Computed binder mutations against a TfoX/Sxy family protein

The target was a TfoX/Sxy family protein from Enterobacteriaceae, and the site chosen on it poses a mixed chemical problem. Its helices offer a binder greasy and aromatic side chains (L11, I15, W16, W18 and I43), but these sit among charges of both signs. The acids E14 and E19 lie on the helices with K4, while R2, K44 and K45 lie in loops. A binder must therefore bury nonpolar surface and also place each of its own charges opposite the right partner. All structures and outcomes here were computed, not measured, and the predicted effects on binding may be mistaken.

Target sequence: MRVKDLPNLSLQYEIWLWEVGISDVHTLKAYGAKECWLRLRTIKKNCGVKALYALEGAIIGLHEAALPAETRRELYEWFTRQPSLVSE

The binder was a minibinder of 92 residues that met the target mainly through its helices 2 and 4. On helix 2, F18 lay against the target's I15 and W18, while R25 paired with the target's E14 and touched its L11. On helix 4, L51, A54, F57 and L58 supplied nonpolar contacts, and D47, D50 and E53 faced the target's lysines. In each round, mutations were made to the best design so far, which was replaced only when the prediction improved.

Starting binder sequence: NNDDEENGGGGRRFNRRFLLYALRRARRIAKALEEGTEEGRAMSDEDLDDLIEAVDFLIERMDAKKFPRIIRKLKKILRRLERVRARRAAAQ

Computed backbone of the complex, before any changes:
Amino acid sequence: MRVKDLPNLSLQYEIWLWEVGISDVHTLKAYGAKECWLRLRTIKKNCGVKALYALEGAIIGLHEAALPAETRRELYEWFTRQPSLVSE
Amino acid sequence: NNDDEENGGGGRRFNRRFLLYALRRARRIAKALEEGTEEGRAMSDEDLDDLIEAVDFLIERMDAKKFPRIIRKLKKILRRLERVRARRAAAQ
């Protein structure tokens, strides 16, 4: 499966992921949604929980809106525990 | 600043194939948005804002001396995306 064939990862995500060194499905899946999200937040101005859902959906093969409730809840709880980035 | 970072693991600043791919994809998206196709209208305002930011970011990271034609085309597409976004904002 190629990155372009994954759900949720439109061109904007491909550009950002490429910049942080995540340019293929193997690397994306090896990092997982949480680690990829942490890398994206360093370059995406508004990196909220929507991006985390998009990444998880891409990895497991589901559209963002179709994520199971349990998955969504776990990701949201993880997201709320992440410290804010220090202002530049 | 430090311009001698490792080329093997970091950003892919001079990947012509990716830039041409991104240009082709962005052109298709801009056309769909301008024509108002079902595919174009399915792109949310938030996703369009993200795309504008990403294309602008890509242009900023490119070496204009190496890719002047690709950069010029990407800038034209960026203006097209921004125009569509402004039109959507005015319609709300």
């Amino acid at each position: 499966m190629r990155v372009k064939d994954l759900p949720n990862l439109s061109l904007q995500y491909e550009i950002w992921l490429w910049e942080v060194g995540i340019s293929d499905v193997h690397t994306l899946k090896a990092y997982g949604a949480k680690e990829c999200w942490l890398r994206l937040r360093t370059i995406k101005k508004n990196c909220g929980v929507k991006a985390l859902y998009a990444l998880e959906g891409a990895i497991i093969g589901l559209h963002e809106a179709a994520l199971p409730a349990e998955t969504r809840r776990e990701l949201y709880e993880w997201f709320t525990r992440q410290p804010s980035l220090v202002s530049e | 600043n430090n311009d001698d970072e490792e080329n093997g693991g970091g950003g892919r600043r001079f990947n012509r194939r990716f830039l041409l791919y991104a240009l082709r994809r962005a052109r298709r998206i801009a056309k769909a948005l301008e024509e108002g196709t079902e595919e174009g209208r399915a792109m949310s305002d938030e996703d369009l804002d993200d795309l504008i930011e990403a294309v602008d970011f890509l242009i900023e990271r490119m070496d204009a001396k190496k890719f002047p034609r690709i950069i010029r085309k990407l800038k034209k597409i960026l203006r097209r995306l921004e125009r569509v976004r402004a039109r959507r904002a005015a319609a709300q």

Round 1 carried one binder mutation, F to W at position 57; against the target, it was a predicted regression from the best design so far and was not kept. Position 57 lies on helix 4, where both F57 and W57 touched the target's E19 and I43. The backbone hydrogen bond from the binder's D47 to the target's Q12 disappeared. The contacts at position 57 do not explain the result, though the larger tryptophan may simply have fitted less well.

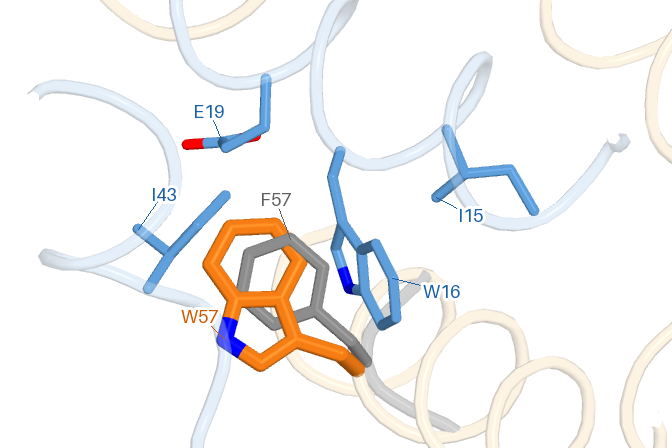
Close-up of F to W at position 57, with the target's I15, W16, E19 and I43; the old side chain is gray, the new one orange and the target's residues blue. In every panel, a dashed line is a polar contact in that particular model; the discussion ignores those that don't recur across predictions.

Round 2 combined R to K at position 12 with D to F at position 47. Predicted binding to the target was tentatively reduced, and neither mutation was carried forward. On helix 2, K12 rested against the target's W18, which R12 had scarcely reached. On helix 4, D47 had formed a salt bridge with the target's K50; F47 kept the backbone hydrogen bond to Q12 and touched S10 and Q12, but could not pair with the lysine. That lost charge pairing may account for the decline, although the two mutations were not separated.

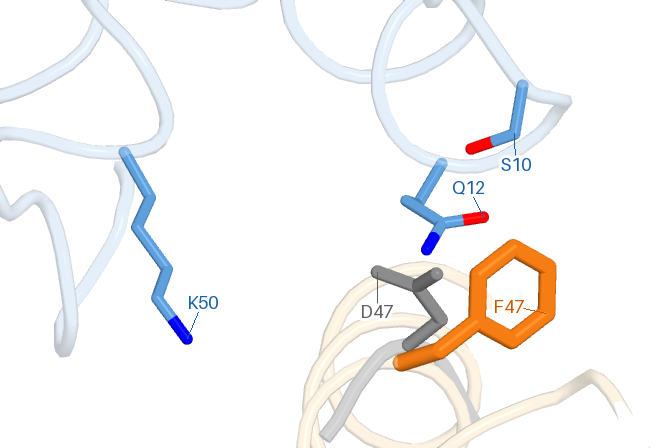
Close-up of D to F at position 47, with the target's S10, Q12 and K50.

Round 3 combined R to L at position 12 with F to H at position 18, both on helix 2. The modeled complex suggested that the pair loosened binding relative to the best design so far, which stayed in place. L12 made no lasting contact with the target. F18 had covered the target's I15 and W18, whereas H18 held only W18, even as the binder's Y21 gained a contact there. Histidine is smaller and more polar than phenylalanine, which probably suits a nonpolar patch less well.

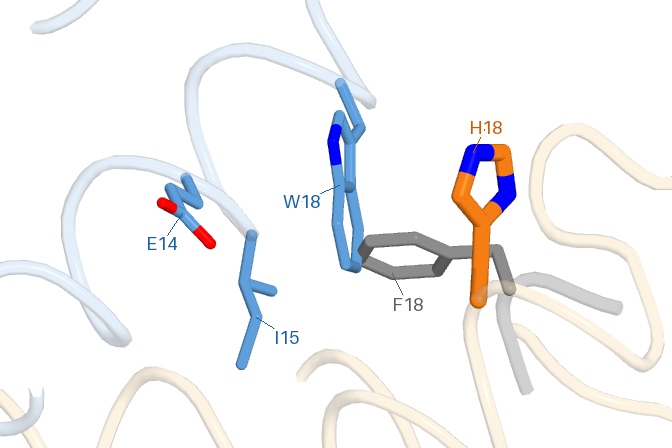
Close-up of F to H at position 18, with the target's E14, I15 and W18.

Round 4 carried L to M at position 51; against the target, this was predicted to bring no real change from the best design so far, and it was not adopted. On helix 4, M51 touched the target's L11 and Q12 just as L51 had. Both side chains are nonpolar and similar in size, which probably explains the tie. The backbone hydrogen bond from D47 to the target's Q12 was lost here too, without any clear predicted cost.

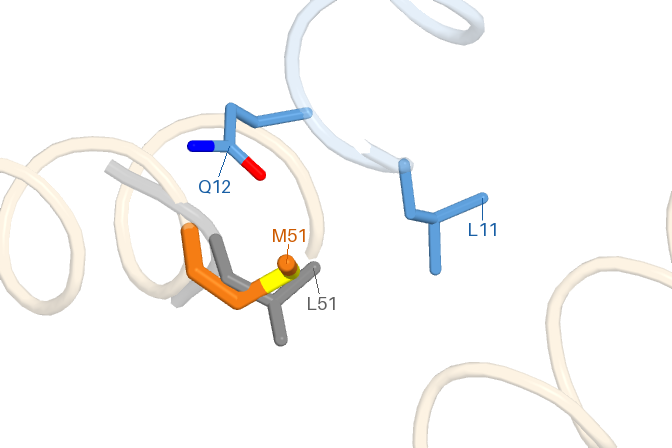
Close-up of L to M at position 51, with the target's L11 and Q12.

Round 5 carried A to K at position 22. Predicted binding to the target was tentatively but greatly reduced, and the mutation was dropped. A22 sits on helix 2, where it had only grazed the target's L11. With K22, the model no longer placed the binder reliably, so no new contacts can be read. A long, charged side chain beside a leucine is a plausible cause.

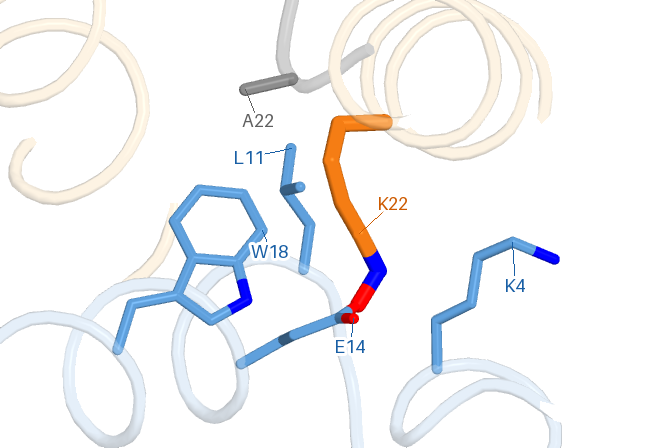
Close-up of A to K at position 22, with the target's K4, L11, E14 and W18.

Round 6 carried A to V at position 22. The modeled complex suggested that it tightened binding relative to the best design so far, and V22 was carried forward. Where A22 had only grazed the target's L11, V22 settled against I15. The backbone hydrogen bond from D47 to the target's Q12 was absent again. The gain probably reflects the extra nonpolar surface offered to an isoleucine.

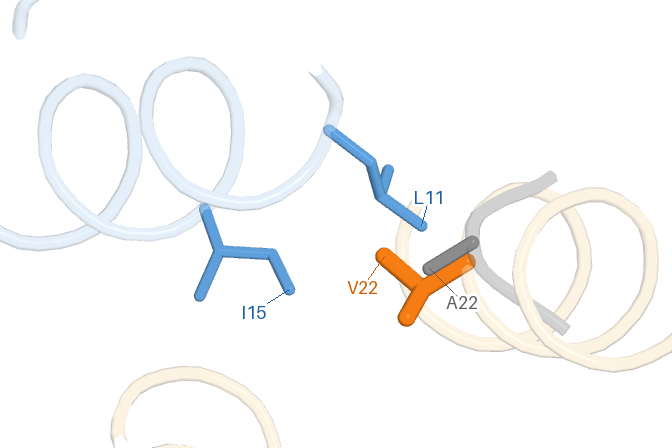
Close-up of A to V at position 22, with the target's L11 and I15.

Round 7 combined F to V at position 18 with L to A at position 58; against the target, the pair was a predicted regression, and the best design so far was retained. On helix 2, V18 kept the target's W18 but lost I15. On helix 4, A58 hardly reached I15, which L58 had covered. The binder shifted on the target, with F14 newly touching I15 and E19, and D47 pairing with K50. Those gains apparently did not repay the nonpolar surface removed by two smaller side chains.

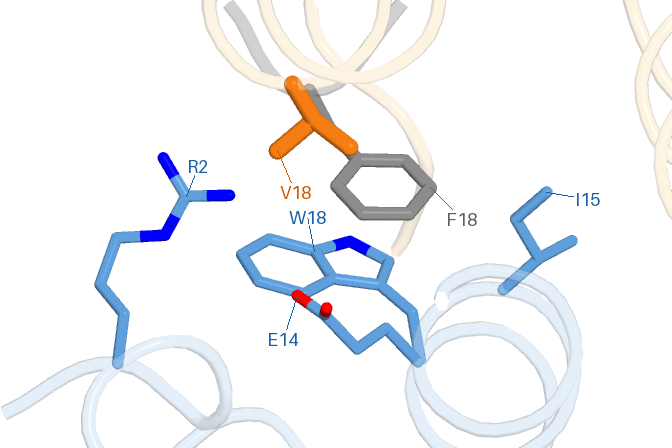
Close-up of F to V at position 18, with the target's R2, E14, I15 and W18.

Round 8 combined N to D at position 7 with D to Y at position 50. Predicted binding to the target was tentatively but greatly reduced, and neither mutation was kept. N7, on helix 1, had made no lasting contact. D50, on helix 4, had touched the target's Q12 and W16 and formed a salt bridge with K44. The model gave no dependable placement for the variant. Tyrosine cannot replace aspartate's negative charge opposite K44, which may be part of the reason.

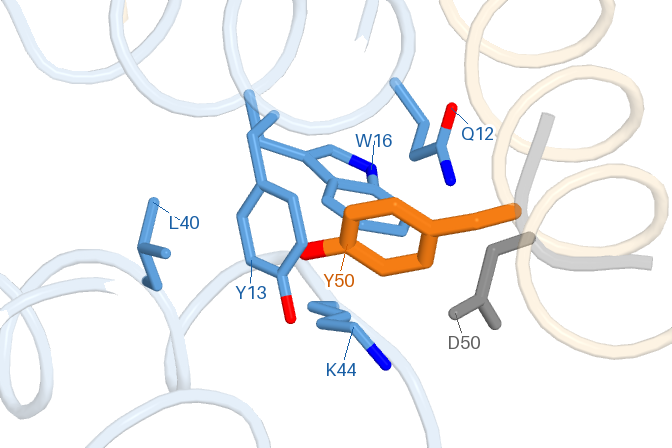
Close-up of D to Y at position 50, with the variant laid onto the earlier design's pose and the target's Q12, Y13, W16, L40 and K44.

Round 9 carried L to Y at position 58. The modeled complex suggested that it greatly loosened binding relative to the best design so far, and L58 was retained. This helix 4 leucine had lain against the target's I15. With Y58 the binder's placement became unreliable, leaving no contacts to compare. A bulkier side chain with a polar hydroxyl probably suits this nonpolar spot poorly.

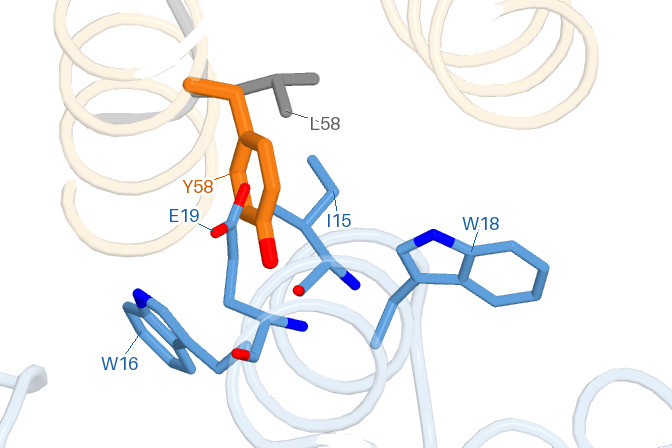
Close-up of L to Y at position 58, with the variant laid onto the earlier design's pose and the target's I15, W16, W18 and E19.

Round 10 combined E to D at position 53 with F to L at position 57, both on helix 4; against the target, the pair was a predicted improvement on the best design so far, and both were carried forward. E53 had touched the target's K45 and hydrogen-bonded to its backbone, whereas the shorter D53 hardly reached it. F57 had touched E19 and I43; L57 kept only I43. On helix 2, Y21 gained a contact with K4. These contacts, fewer at both mutated positions, do not explain the gain, and the two mutations cannot be credited separately.

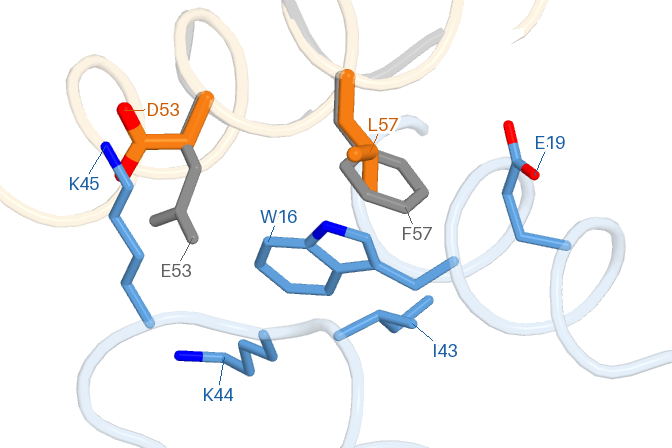
Close-up of E to D at position 53 and F to L at position 57, with the target's W16, E19, I43, K44 and K45.

Round 11 combined D to T at position 47 with L to M at position 51. Predicted binding to the target was tentatively reduced, and the best design so far stood. D47 had by then only grazed the target's Q12 and K50; T47 grazed Q12 alone. M51 lost L11 and hardly touched Q12, and F14 let go of W18. Losing the negative charge near K50 may have contributed, since L to M at position 51 had seemed neutral by itself in the starting design.

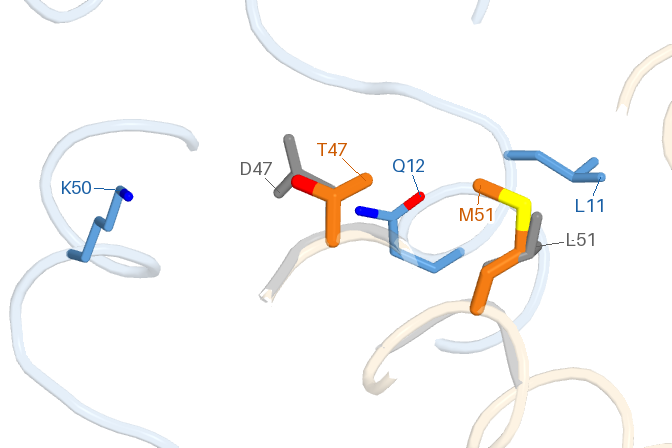
Close-up of L to M at position 51 and D to T at position 47, with the target's L11, Q12 and K50.

Round 12 combined A to E at position 26 with L to G at position 57. The modeled complex suggested that the pair greatly loosened binding relative to the best design so far, and neither was kept. A26, on helix 2, had grazed the target's L11, and L57, on helix 4, had covered I43. The variant had no trustworthy placement. A charge near L11 and the loss of a side chain over I43 are both plausible causes, and this round cannot separate them.

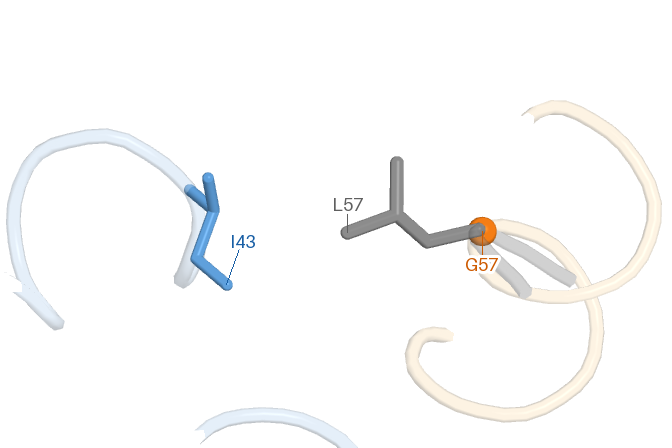
Close-up of L to G at position 57, with the variant laid onto the earlier design's pose and the target's I43.

Round 13 combined D to S at position 47 with P to A at position 68; against the target, the pair was a predicted regression from the best design so far and was set aside. S47 grazed the target's Q12 but no longer came near K50. Position 68, on helix 5, made no lasting contact before or after. The missing negative charge at position 47 is the likelier reason, though an indirect effect of P to A cannot be excluded.

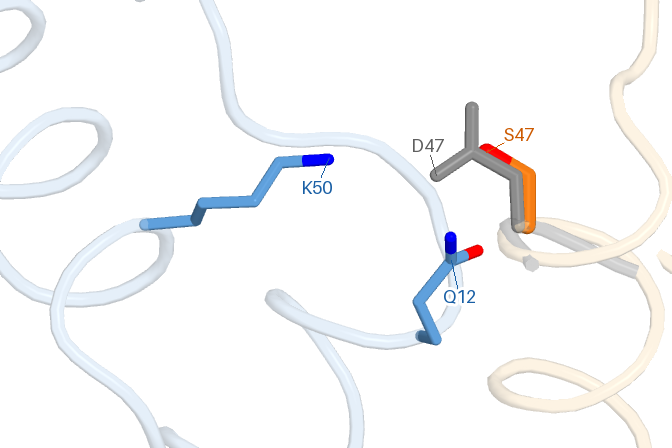
Close-up of D to S at position 47, with the target's Q12 and K50.

Round 14 combined A to R at position 26 with L to V at position 57. Predicted binding to the target was tentatively but greatly reduced, and the best design so far was unchanged. A26 had grazed the target's L11 and L57 had covered I43, but the variant could not be placed dependably. Valine is still nonpolar, so the large, charged arginine near L11 is the stronger suspect, without being proven.

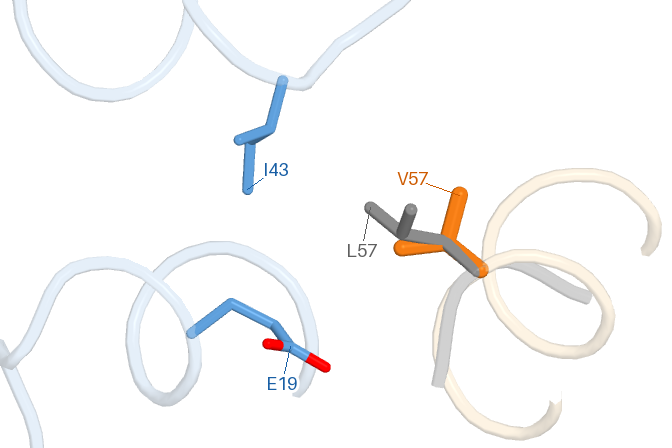
Close-up of L to V at position 57, with the variant laid onto the earlier design's pose and the target's E19 and I43.

Round 15 combined D to N at position 50 with R to A at position 61, both on helix 4. The modeled complex suggested that the pair loosened binding relative to the best design so far, and neither was adopted. N50 still touched the target's Q12 and W16 but lost the salt bridge that D50 had made with K44. A61 only grazed E19, with which R61 had formed a salt bridge. The loss of two charge pairs probably explains the decline, though their shares are unknown.

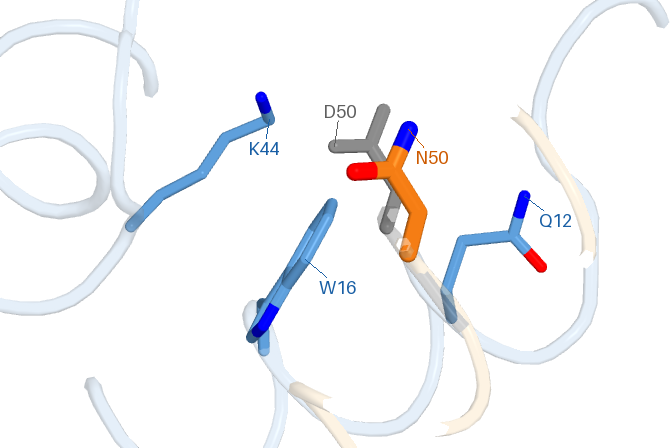
Close-up of D to N at position 50, with the target's Q12, W16 and K44.

Round 16 combined R to D at position 25 with L to M at position 58; against the target, the pair was a predicted improvement on the best design so far, and both were carried forward. On helix 2, R25 had paired with the target's E14 and touched L11. D25 instead formed a salt bridge with R2 and touched K4 and L11. On helix 4, M58 kept I15 but lost W18. Y21 exchanged its contacts with K4 and E14 for one with R2, F18 gained E14, and the backbone hydrogen bond from D47 to Q12 returned. A negative charge near R2 and K4 plausibly helped, but the share due to M58 is unknown.

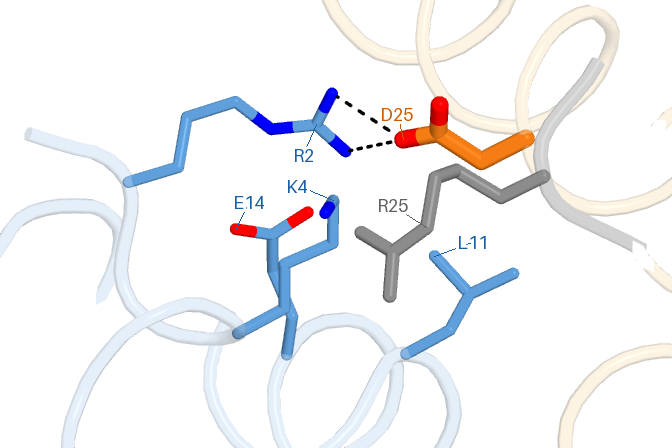
Close-up of R to D at position 25, with the target's R2, K4, L11 and E14.

Round 17 combined R to E at position 12 with Y to L at position 21, both on helix 2. Predicted binding to the target was tentatively unchanged, and neither mutation was carried forward. Position 12 made no lasting contact in either form, and L21 touched the target's R2 as Y21 had. The preserved contact fits the lack of change.

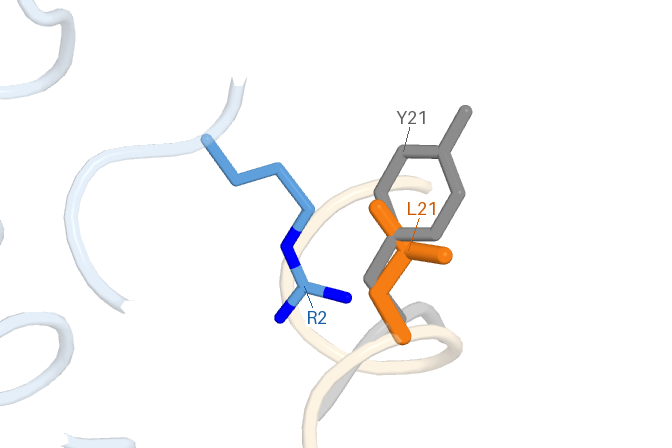
Close-up of Y to L at position 21, with the target's R2.

The best design overall was therefore the one from round 16, predicted to bind far better than the starting binder. It differed from the start by A to V at position 22, R to D at 25, E to D at 53, F to L at 57 and L to M at 58.

Final binder sequence: NNDDEENGGGGRRFNRRFLLYVLRDARRIAKALEEGTEEGRAMSDEDLDDLIDAVDLMIERMDAKKFPRIIRKLKKILRRLERVRARRAAAQ

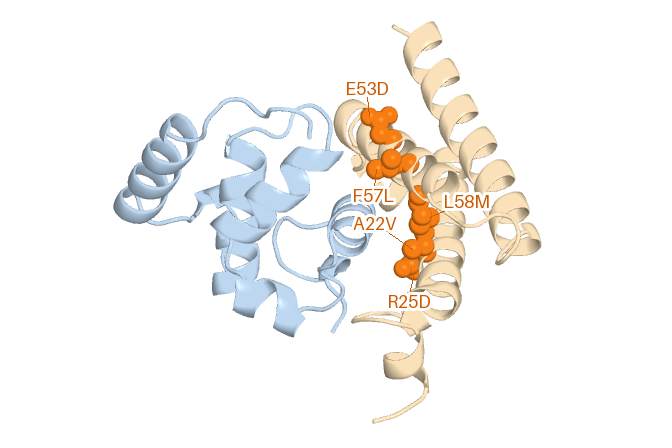
The whole final complex, with the target pale blue, the binder pale orange, and the side chains that differ from the start shown as orange spheres.

Taken together, the predictions favor a binder that lays two helices over the target's nonpolar residues and sets acids against its basic ones. On helix 2, position 18 appears to need a large aromatic such as F near W18, since H and V both accompanied losses, though never alone. Position 22 favors a compact nonpolar V against I15 and disfavors K. Position 26 is best left as a small A, because E and R there each coincided with a collapse of the prediction, although L57 was changed both times.

On helix 4, position 51 wants a nonpolar side chain for L11, and L is the safer choice. Position 57 favors L over I43; W did worse than F, while G and V were tried only beside a new charge at position 26. Position 58 accepts L or M against I15, but Y was strongly disfavored, and A did poorly alongside a change at position 18.

Charge needs equal care. The predictions favor D at position 50 facing K44, D at position 47 near K50, and D at position 25 near R2 and K4. In the final model D53 also paired with K45, and R61 with E19. Most of this evidence comes from paired mutations, so the individual contributions remain uncertain. What to avoid is a charge pushed toward L11 from position 22 or 26, bulk or polarity over I15 at position 58, and the loss of an acid facing a lysine. The final binder's R24 and R28 still lie close to the target's R2 and K4, like charges that were never varied and would be reasonable positions to test.